# Fitting a nanobody to a DUF2277 protein

The starting design is a 116-residue nanobody whose binding loops rest against the helices of a DUF2277 domain-containing protein. Nothing here was measured at the bench: every structure and every change in binding is a computed prediction.

Target: MCRNIKKLRDPERAPTDDEIALAALQFVRKVSGYQKPSRANQAAFDAAVVEISTATRRLFDQLPLPPANPPDSQPA

Starting binder: QLQLVESGGGLVQAGGSMRLSCAASGTGIIVRMGWHRQAPGKQRELVAKISLGRTEYDDSVKGRFTISRDNTKNTVYLQMNSLKVEDTAVYYCAATTIENLSYTYWGQGTQVTVSS

This is the structural model for those sequences.
Amino acid sequence: MCRNIKKLRDPERAPTDDEIALAALQFVRKVSGYQKPSRANQAAFDAAVVEISTATRRLFDQLPLPPANPPDSQPA
Amino acid sequence: QLQLVESGGGLVQAGGSMRLSCAASGTGIIVRMGWHRQAPGKQRELVAKISLGRTEYDDSVKGRFTISRDNTKNTVYLQMNSLKVEDTAVYYCAATTIENLSYTYWGQGTQVTVSS
Repeated sequence: MCRNIKKLRDPERAPTDDEIALAALQFVRKVSGYQKPSRANQAAFDAAVVEISTATRRLFDQLPLPPANPPDSQPA
Repeated sequence: QLQLVESGGGLVQAGGSMRLSCAASGTGIIVRMGWHRQAPGKQRELVAKISLGRTEYDDSVKGRFTISRDNTKNTVYLQMNSLKVEDTAVYYCAATTIENLSYTYWGQGTQVTVSS
């Protein structure tokens, strides 16, 4: 399992909805302190993941793709 | 673990309107929900899909059908307007959860019949 969260913004392609949803889940786990919420809190936890995913998708829909490296990028 | 139950189907006259609902119960964080349909003698085909607030429609229903989702109820709706005889089919609800991104949950389907 990769321990680092890769940034999703990529000049080659937009992130998939699956990538966004997994990132949102990781975020909600970290800030809530729940790896798996209790049954009583499950609905609120799940709704937060979906809402954050939706907002993140909206962000990427509004951002331009980042610039690619120039075609003549110096080899070092 | 996720169960999908469709409702709202039935008989409607051409030019009429109908609203389908699909309620999800059980466990799972739903990334995508959608509607497919299967007419007699045809393969099941995508009608409308909603994923993280973005919608997609088959060309044959654009401008007539609207998909929407209530995230707090895990319910997806299909508002069908200006119905045509060609819309007659069994309509199936579909969903994908974050816990199993390669698997599609299906409802049992609801019949929509459009009479001329």

Numbering is sequential along each chain, not by an antibody scheme. In the binder's CDR1, Ile29 meets target Asp46 and Val49. In CDR2, Leu52 sits among target Asp17, Ile20, Ser53 and Arg57, while CDR3's Ile98 covers target Ala21, Leu22 and Leu25. Salt bridges join binder Arg32 to target Asp18 and binder Arg54 to target Asp61.

Each step swaps residues in the working design, the best binder so far.

## 1. Leu52Glu/Leu101Glu

Binder Leu52 touches target Asp17, Ile20, Ser53 and Arg57, and binder Leu101 touches target Asp18 and Leu22. With both swapped for glutamate, predicted binding gets far worse. No reliable placement emerges, possibly because the new acids repel the target's aspartates.

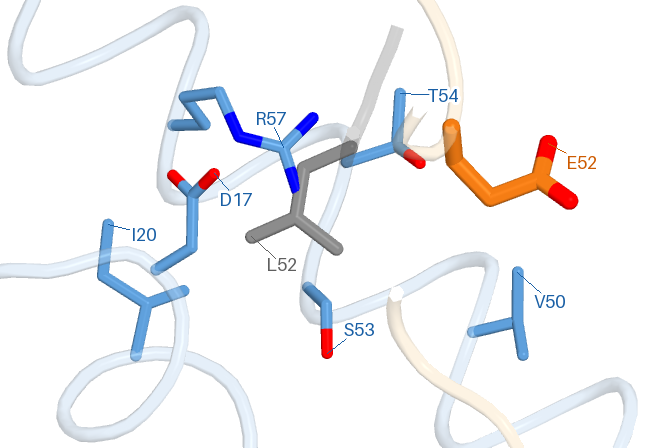
Leu52Glu, old side chain gray and new orange, with target residues including Asp17, Ile20 and Arg57 in blue. Only one of the repeated predictions is pictured each time, with dashes for its possible hydrogen bonds; a bond that most other predictions lack is treated as absent in the text.

## 2. Leu52Tyr/Leu101Tyr

Introducing tyrosine in place of the same two leucines sharply lowers predicted affinity. The binder again cannot be placed with confidence, and one or both rings may be too bulky.

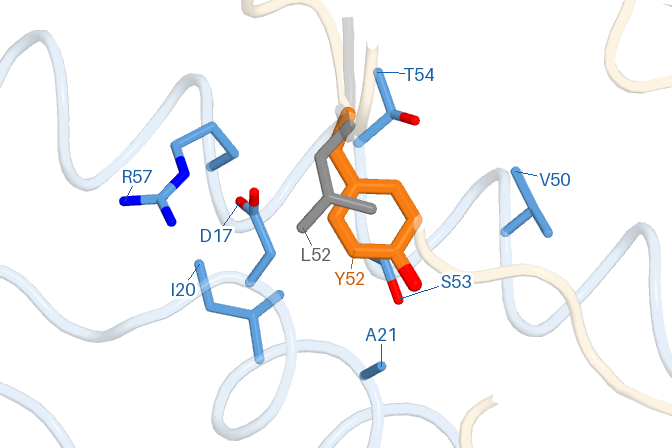
Leu52Tyr beside target Asp17, Ile20, Ser53 and Arg57.

## 3. Leu52Ile/Ile98Leu

These swaps reshape binder Leu52, by target Ile20 and Arg57, and binder Ile98, over target Ala21, Leu22 and Leu25. Against the working design, the variant ranks lower for predicted binding. Leu98 keeps its partners, but Ile52 trades target Ile20 and Arg57 for Ala21, suggesting that branching near the backbone fits poorly there.

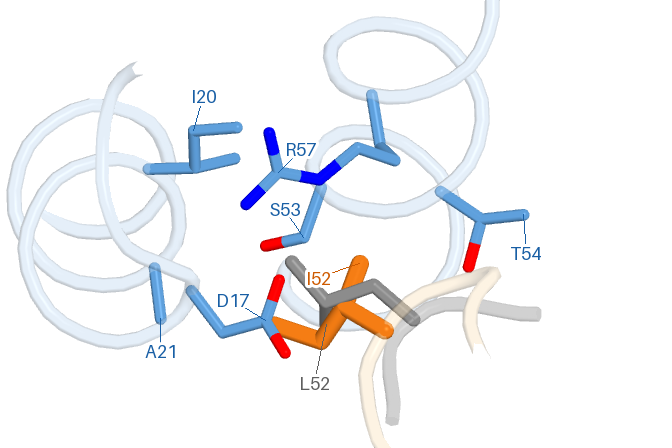
Leu52Ile with target Asp17, Ile20, Ala21 and Arg57.

## 4. Ile30Val

Binder Ile30 only grazes target Val50. If it becomes valine, the complex is expected to be about as stable as before. The shorter side chain makes the same faint contact, and the swap is not kept.

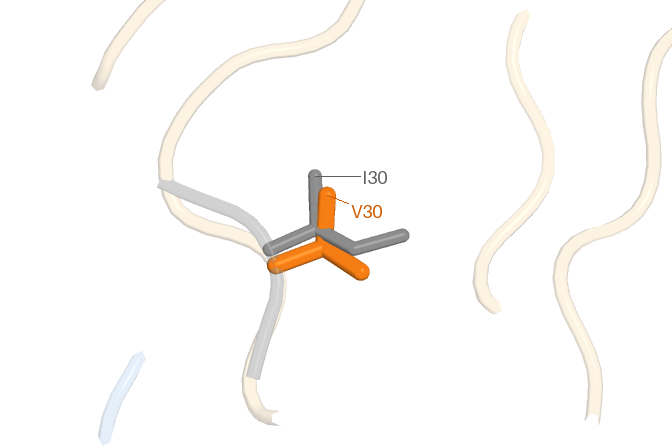
Ile30Val, with no target residue near enough to draw.

## 5. Gly28Pro/Ser51Glu

Binder Gly28 brushes target Asp46, and binder Ser51 hydrogen-bonds to target Asp17. With proline and glutamate in their places, modelled binding gets far worse. There is no dependable pose to inspect. Glutamate may repel that Asp17, or proline may distort the loop.

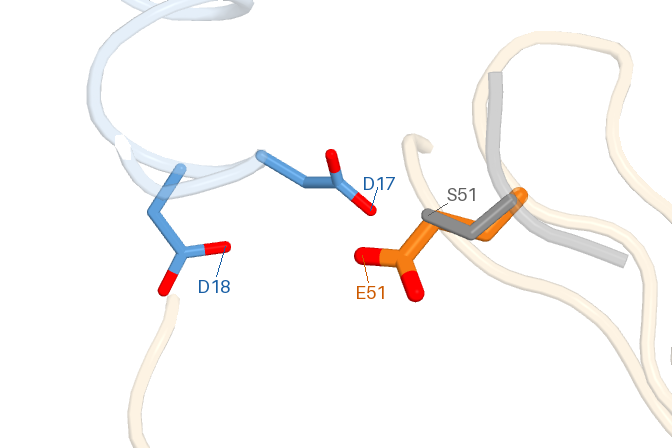
Ser51Glu near target Asp17 and Asp18.

## 6. Ile98Leu

Binder Ile98 covers target Ala21, Leu22 and Leu25. Introducing leucine alone leaves predicted affinity about level. That patch stays covered, though binder Val31 loses target Ala21 and binder Leu101 loses target Leu22. The swap is set aside, but it points to Leu52Ile as the likely cost in step 3.

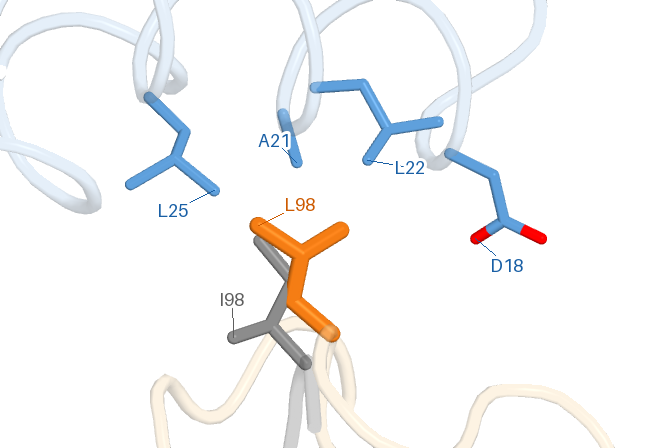
Ile98Leu with target Asp18, Ala21, Leu22 and Leu25.

## 7. Ile98Leu/Tyr103Lys

The same swap is joined by one at binder Tyr103, which has no consistent target partner. The pair ranks about level with the working design for predicted binding. Lys103 finds no partner either, which probably explains the indifference. The starting design stays.

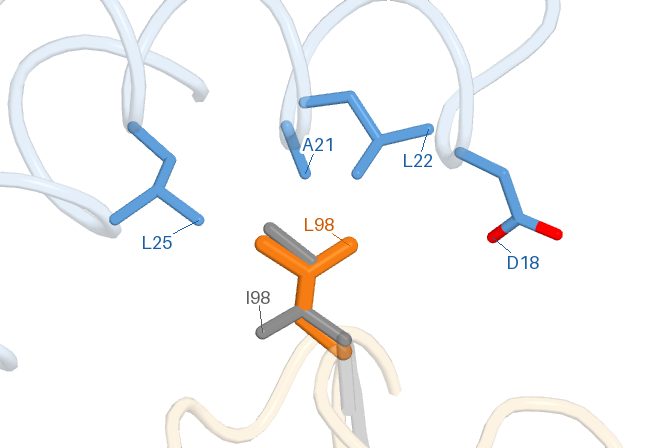
Ile98Leu beside target Ala21, Leu22 and Leu25.

## 8. Ile29Pro/Leu101Arg

Binder Ile29 lies against target Asp46 and Val49, and binder Leu101 against target Asp18 and Leu22. With both swaps, the complex is predicted to be more stable, and this becomes the working design.

Pro29 keeps the old contacts, while Arg101 has no steady partner. The binder shifts: its Thr27 reaches target Gln42, its Gly28 backbone hydrogen-bonds to target Asp46, and its Val31 meets target Asp17, although its Ile98 leaves target Leu25. Proline may stiffen CDR1 helpfully and arginine may suit the acidic surroundings, but their contributions cannot be separated.

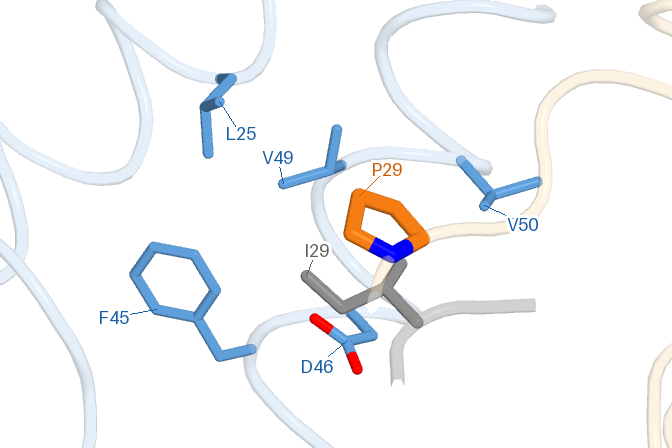
Ile29Pro among target Phe45, Asp46, Val49 and Val50.

## 9. Ile30Val

Binder Ile30 still just skims target Val50. With valine on this new background, predicted binding improves, and the swap is kept. Val30 remains peripheral, but binder Asn71 gains target Val50 and binder Arg101 gains target Asp18, while other contacts with target Ala21 and Asp18 lapse. Given step 4, the benefit looks indirect and dependent on the shifted pose.

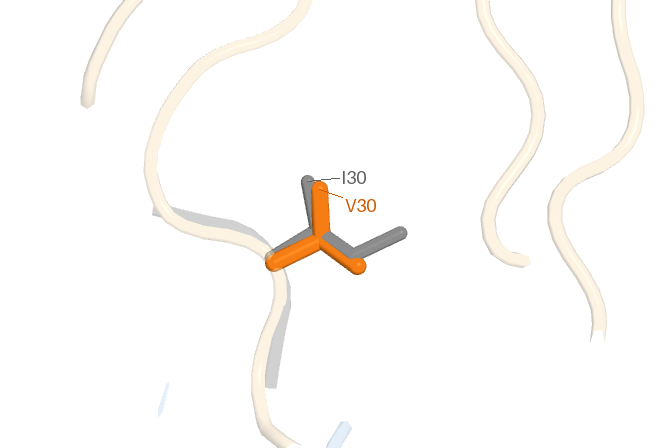
Ile30Val, with no target residue within drawing range.

## 10. Gly28Gln/Leu52Tyr

Binder Gly28 bonds through its backbone to target Asp46, and binder Leu52 still reaches target Ile20 and Arg57. Introducing glutamine and tyrosine greatly lowers predicted affinity. Gln28 lacks that bond, and Tyr52 exchanges those partners for target Ala21, Val50 and Thr54. The ring may not fit leucine's niche, though either swap could be responsible.

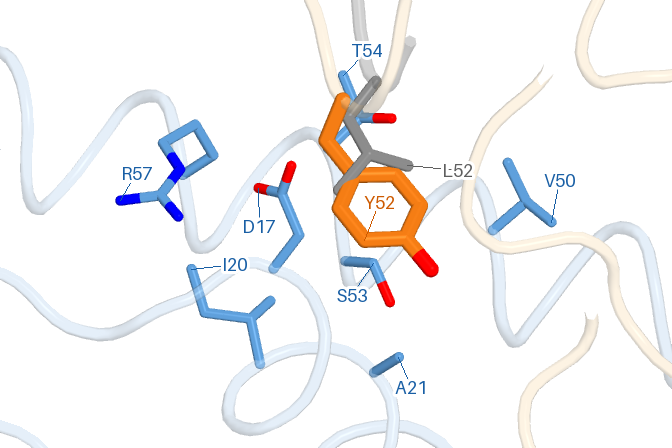
Leu52Tyr with target Ile20, Ala21, Val50, Thr54 and Arg57.

## 11. Val30Met/Leu52Asn

Binder Val30 sits at the edge of target Val50, while binder Leu52 makes a nonpolar contact with target Ile20. The double swap ranks far below the working design for predicted binding. Met30 stays marginal. Asn52 hydrogen-bonds to target Asp17 but loses Ile20, suggesting that polar bonds are a poor trade for hydrophobic packing here.

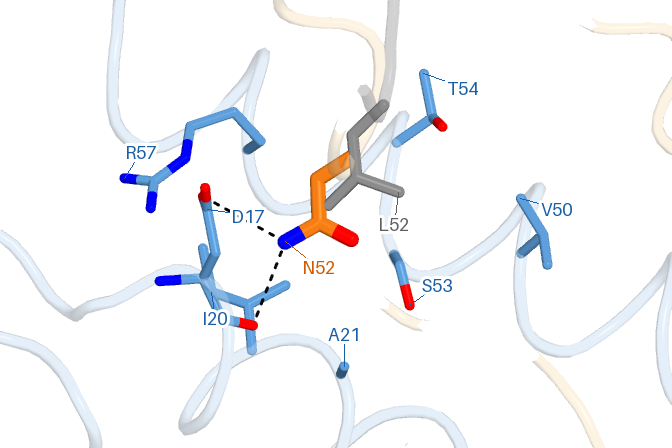
Leu52Asn with target Asp17, Ile20, Ser53 and Arg57.

## 12. Val31Leu

Binder Val31 lightly contacts target Asp17, Asp18 and Ala21. If it grows to leucine, the complex is expected to be less stable. Leu31 presses against target Asp18 and Ala21, but binder Gly28 loses its bond to target Asp46 and binder Ile98 leaves target Asp18. Despite new CDR3 contacts, the extra bulk may unsettle its neighbors.

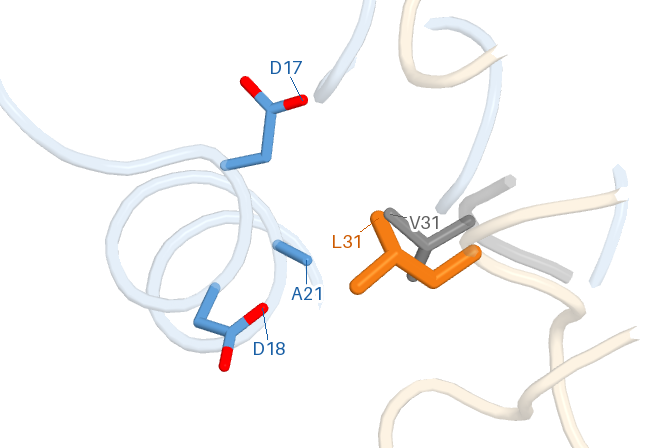
Val31Leu beside target Asp17, Asp18 and Ala21.

## 13. Gly28Ser/Ile98Leu

Binder Gly28 bonds to target Asp46, and binder Ile98 now lies on target Asp18, Ala21 and Leu22. With serine and leucine, predicted binding gets better, and both carry forward.

Leu98 gives up target Asp18 and recovers Leu25. Ser28 only brushes target Gln42 and Asp46, but the binder's Thr27 backbone now hydrogen-bonds to that Gln42. Fuller coverage of the hydrophobic patch is a plausible reason, though neither swap is tried alone on this background.

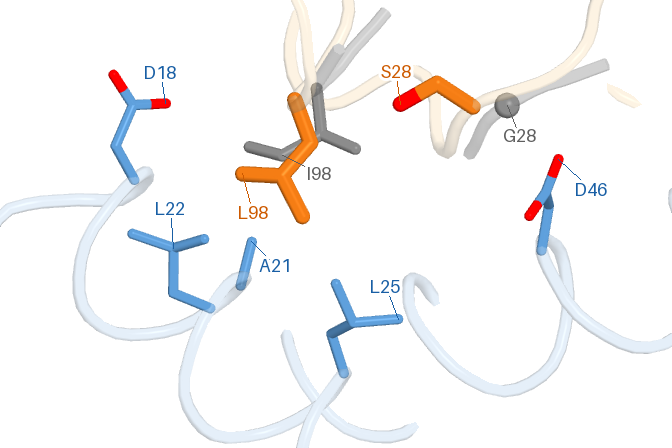
Gly28Ser/Ile98Leu with target Ala21, Leu22, Leu25 and Asp46.

## 14. Pro29Tyr/Leu98Asn

Binder Pro29 rests on target Asp46 and Val49, and binder Leu98 on the hydrophobic patch. Introducing tyrosine and asparagine cuts predicted affinity steeply. No trustworthy pose results, so crowding at 29 and lost nonpolar surface at 98 remain guesses.

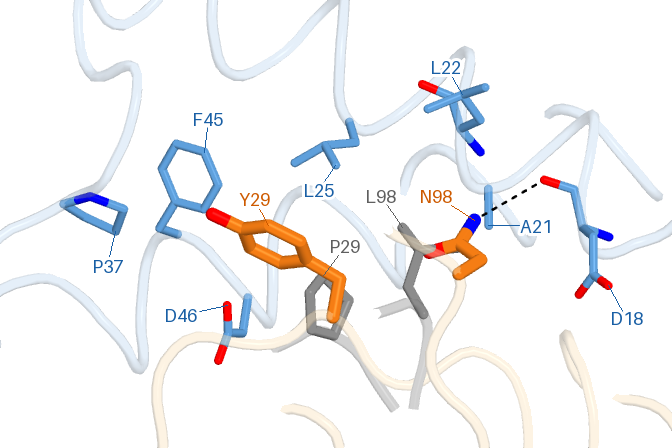
Pro29Tyr/Leu98Asn with target Leu22, Leu25, Phe45 and Asp46.

## 15. Gly26Glu/Thr96Val

Binder Gly26 skims target Gln42 and Asp46, and binder Thr96 skims Gln74 and Ala76 in the target's tail. This variant ranks far lower than the working design for predicted binding. Glu26 lands near target Asp46, probably repelling it. Val96 settles against target Ala76, while binder Arg32 and Lys49 lose hydrogen bonds to the tail's backbone. Either change could hurt.

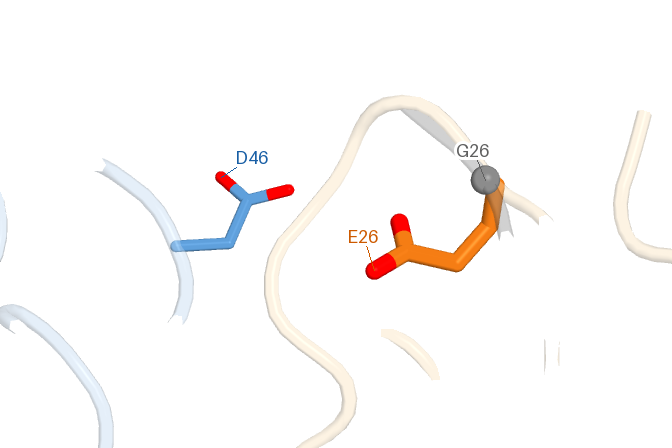
Gly26Glu next to target Asp46.

## 16. Ser28Asn

Binder Ser28 lies loosely by target Gln42 and Asp46. Should it become asparagine, the modelled complex is less stable. Asn28 restores the backbone bond to target Asp46, and binder Thr27 gains packing against target Gln42, so the contacts do not explain the decline.

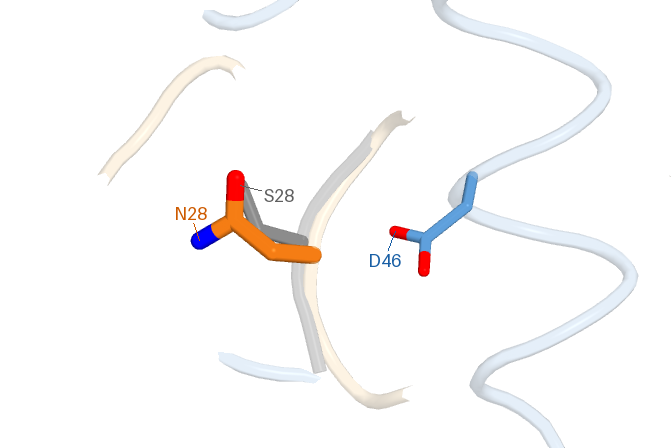
Ser28Asn beside target Asp46.

## 17. Gly26His

Binder Gly26 makes only glancing contact with target Gln42 and Asp46. With histidine, predicted binding stays about where it was. His26 leans on target Gln42 and Ala43, and binder Arg32 gains a salt bridge to target Asp72. This edge seems to have room for a ring without rewarding it, and glycine stays.

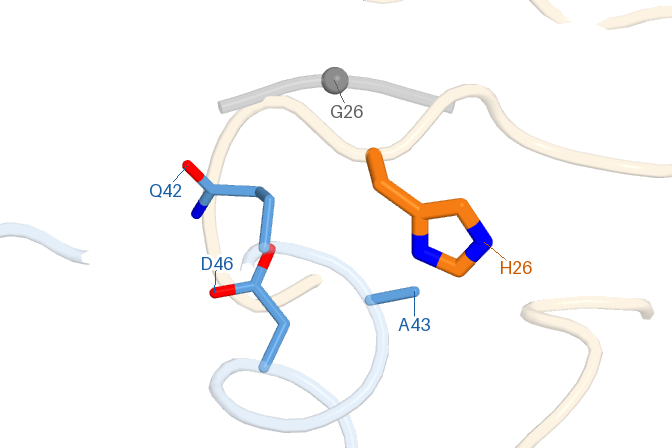
Gly26His with target Gln42, Ala43 and Asp46.

## 18. Pro29His/Lys49Thr

Binder Pro29 contacts target Asp46 and Val49, while binder Lys49 holds the target's tail at Gln74 and Ala76. Introducing histidine and threonine lowers predicted affinity by a large margin. His29 moves to target Leu25, Thr49 has no lasting contact, and binder Arg32 loses its salt bridge to target Asp18. Two separate footholds appear to be disturbed.

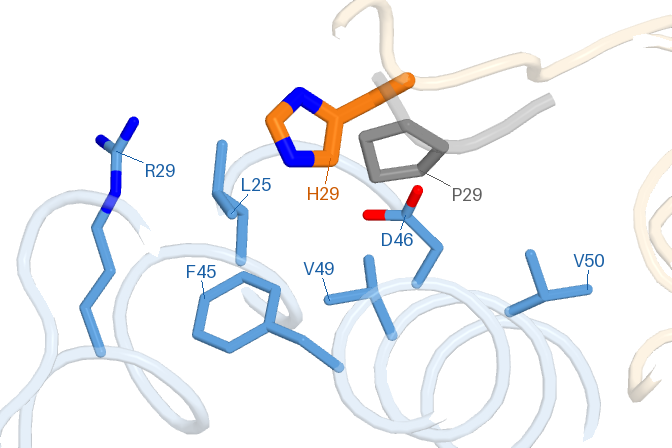
Pro29His among target Leu25, Phe45, Asp46 and Val49.

## 19. Leu98Ser

Binder Leu98 spans target Ala21, Leu22 and Leu25. Set against the working design, the serine variant ranks far lower for predicted binding. Ser98 scarcely reaches target Asp18 and Ala21, and binder Arg32 and His36 lose contacts with the target's tail. This single swap argues that the patch needs a sizable nonpolar side chain.

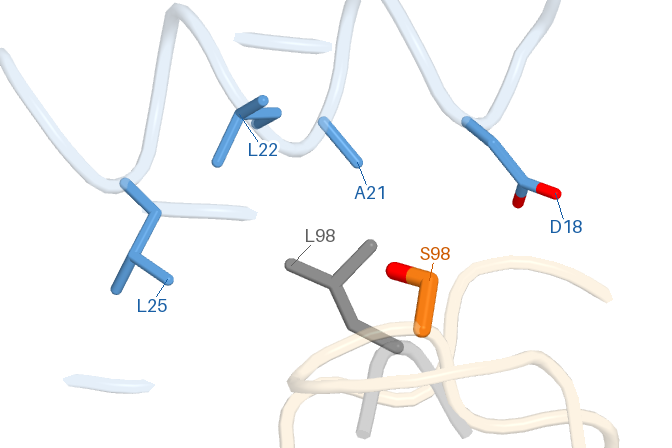
Leu98Ser with target Asp18, Ala21, Leu22 and Leu25.

## The final design

The best design is the one from step 13, carrying Gly28Ser/Ile29Pro/Ile30Val/Ile98Leu/Leu101Arg. Its predicted binding is far better than the starting design's, and its interface is modelled with confidence.

Final binder: QLQLVESGGGLVQAGGSMRLSCAASGTSPVVRMGWHRQAPGKQRELVAKISLGRTEYDDSVKGRFTISRDNTKNTVYLQMNSLKVEDTAVYYCAATTLENRSYTYWGQGTQVTVSS

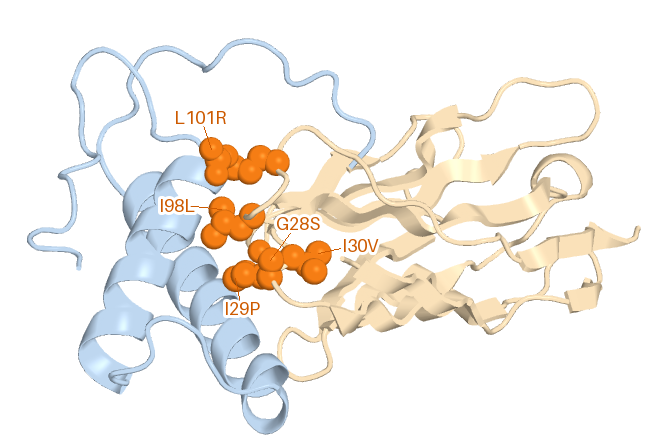
The final complex, target pale blue and binder pale orange, with side chains that differ from the start as orange spheres.

## What this target wants

The predictions favor two hydrophobic anchors. Binder position 52 prefers leucine, reaching target Ile20 and Arg57: every variant replacing it fares worse, though each also carries a second swap. Position 98 wants leucine or isoleucine over target Ala21, Leu22 and Leu25.

In CDR1, they favor compact residues: Pro29 against target Asp46 and Val49, flanked by Ser28, Val30 and Val31. Pro29 is favored together with binder Arg101, and Ser28 together with Leu98.

Polar contacts surround the anchors in the favored model. Binder Arg32 and Arg54 pair with target Asp18 and Asp61, and binder Ser51 bonds to target Asp17. Binder Arg32, His36, Lys49 and Arg101 hold the target's tail from Gln74 to Ala76.

The predictions discourage a small polar residue at binder position 98 and extra bulk at 28 or 31. On the weaker evidence of paired swaps, they also discourage aromatic rings at 29 or 52, and new acids near target Asp17, Asp18 or Asp46.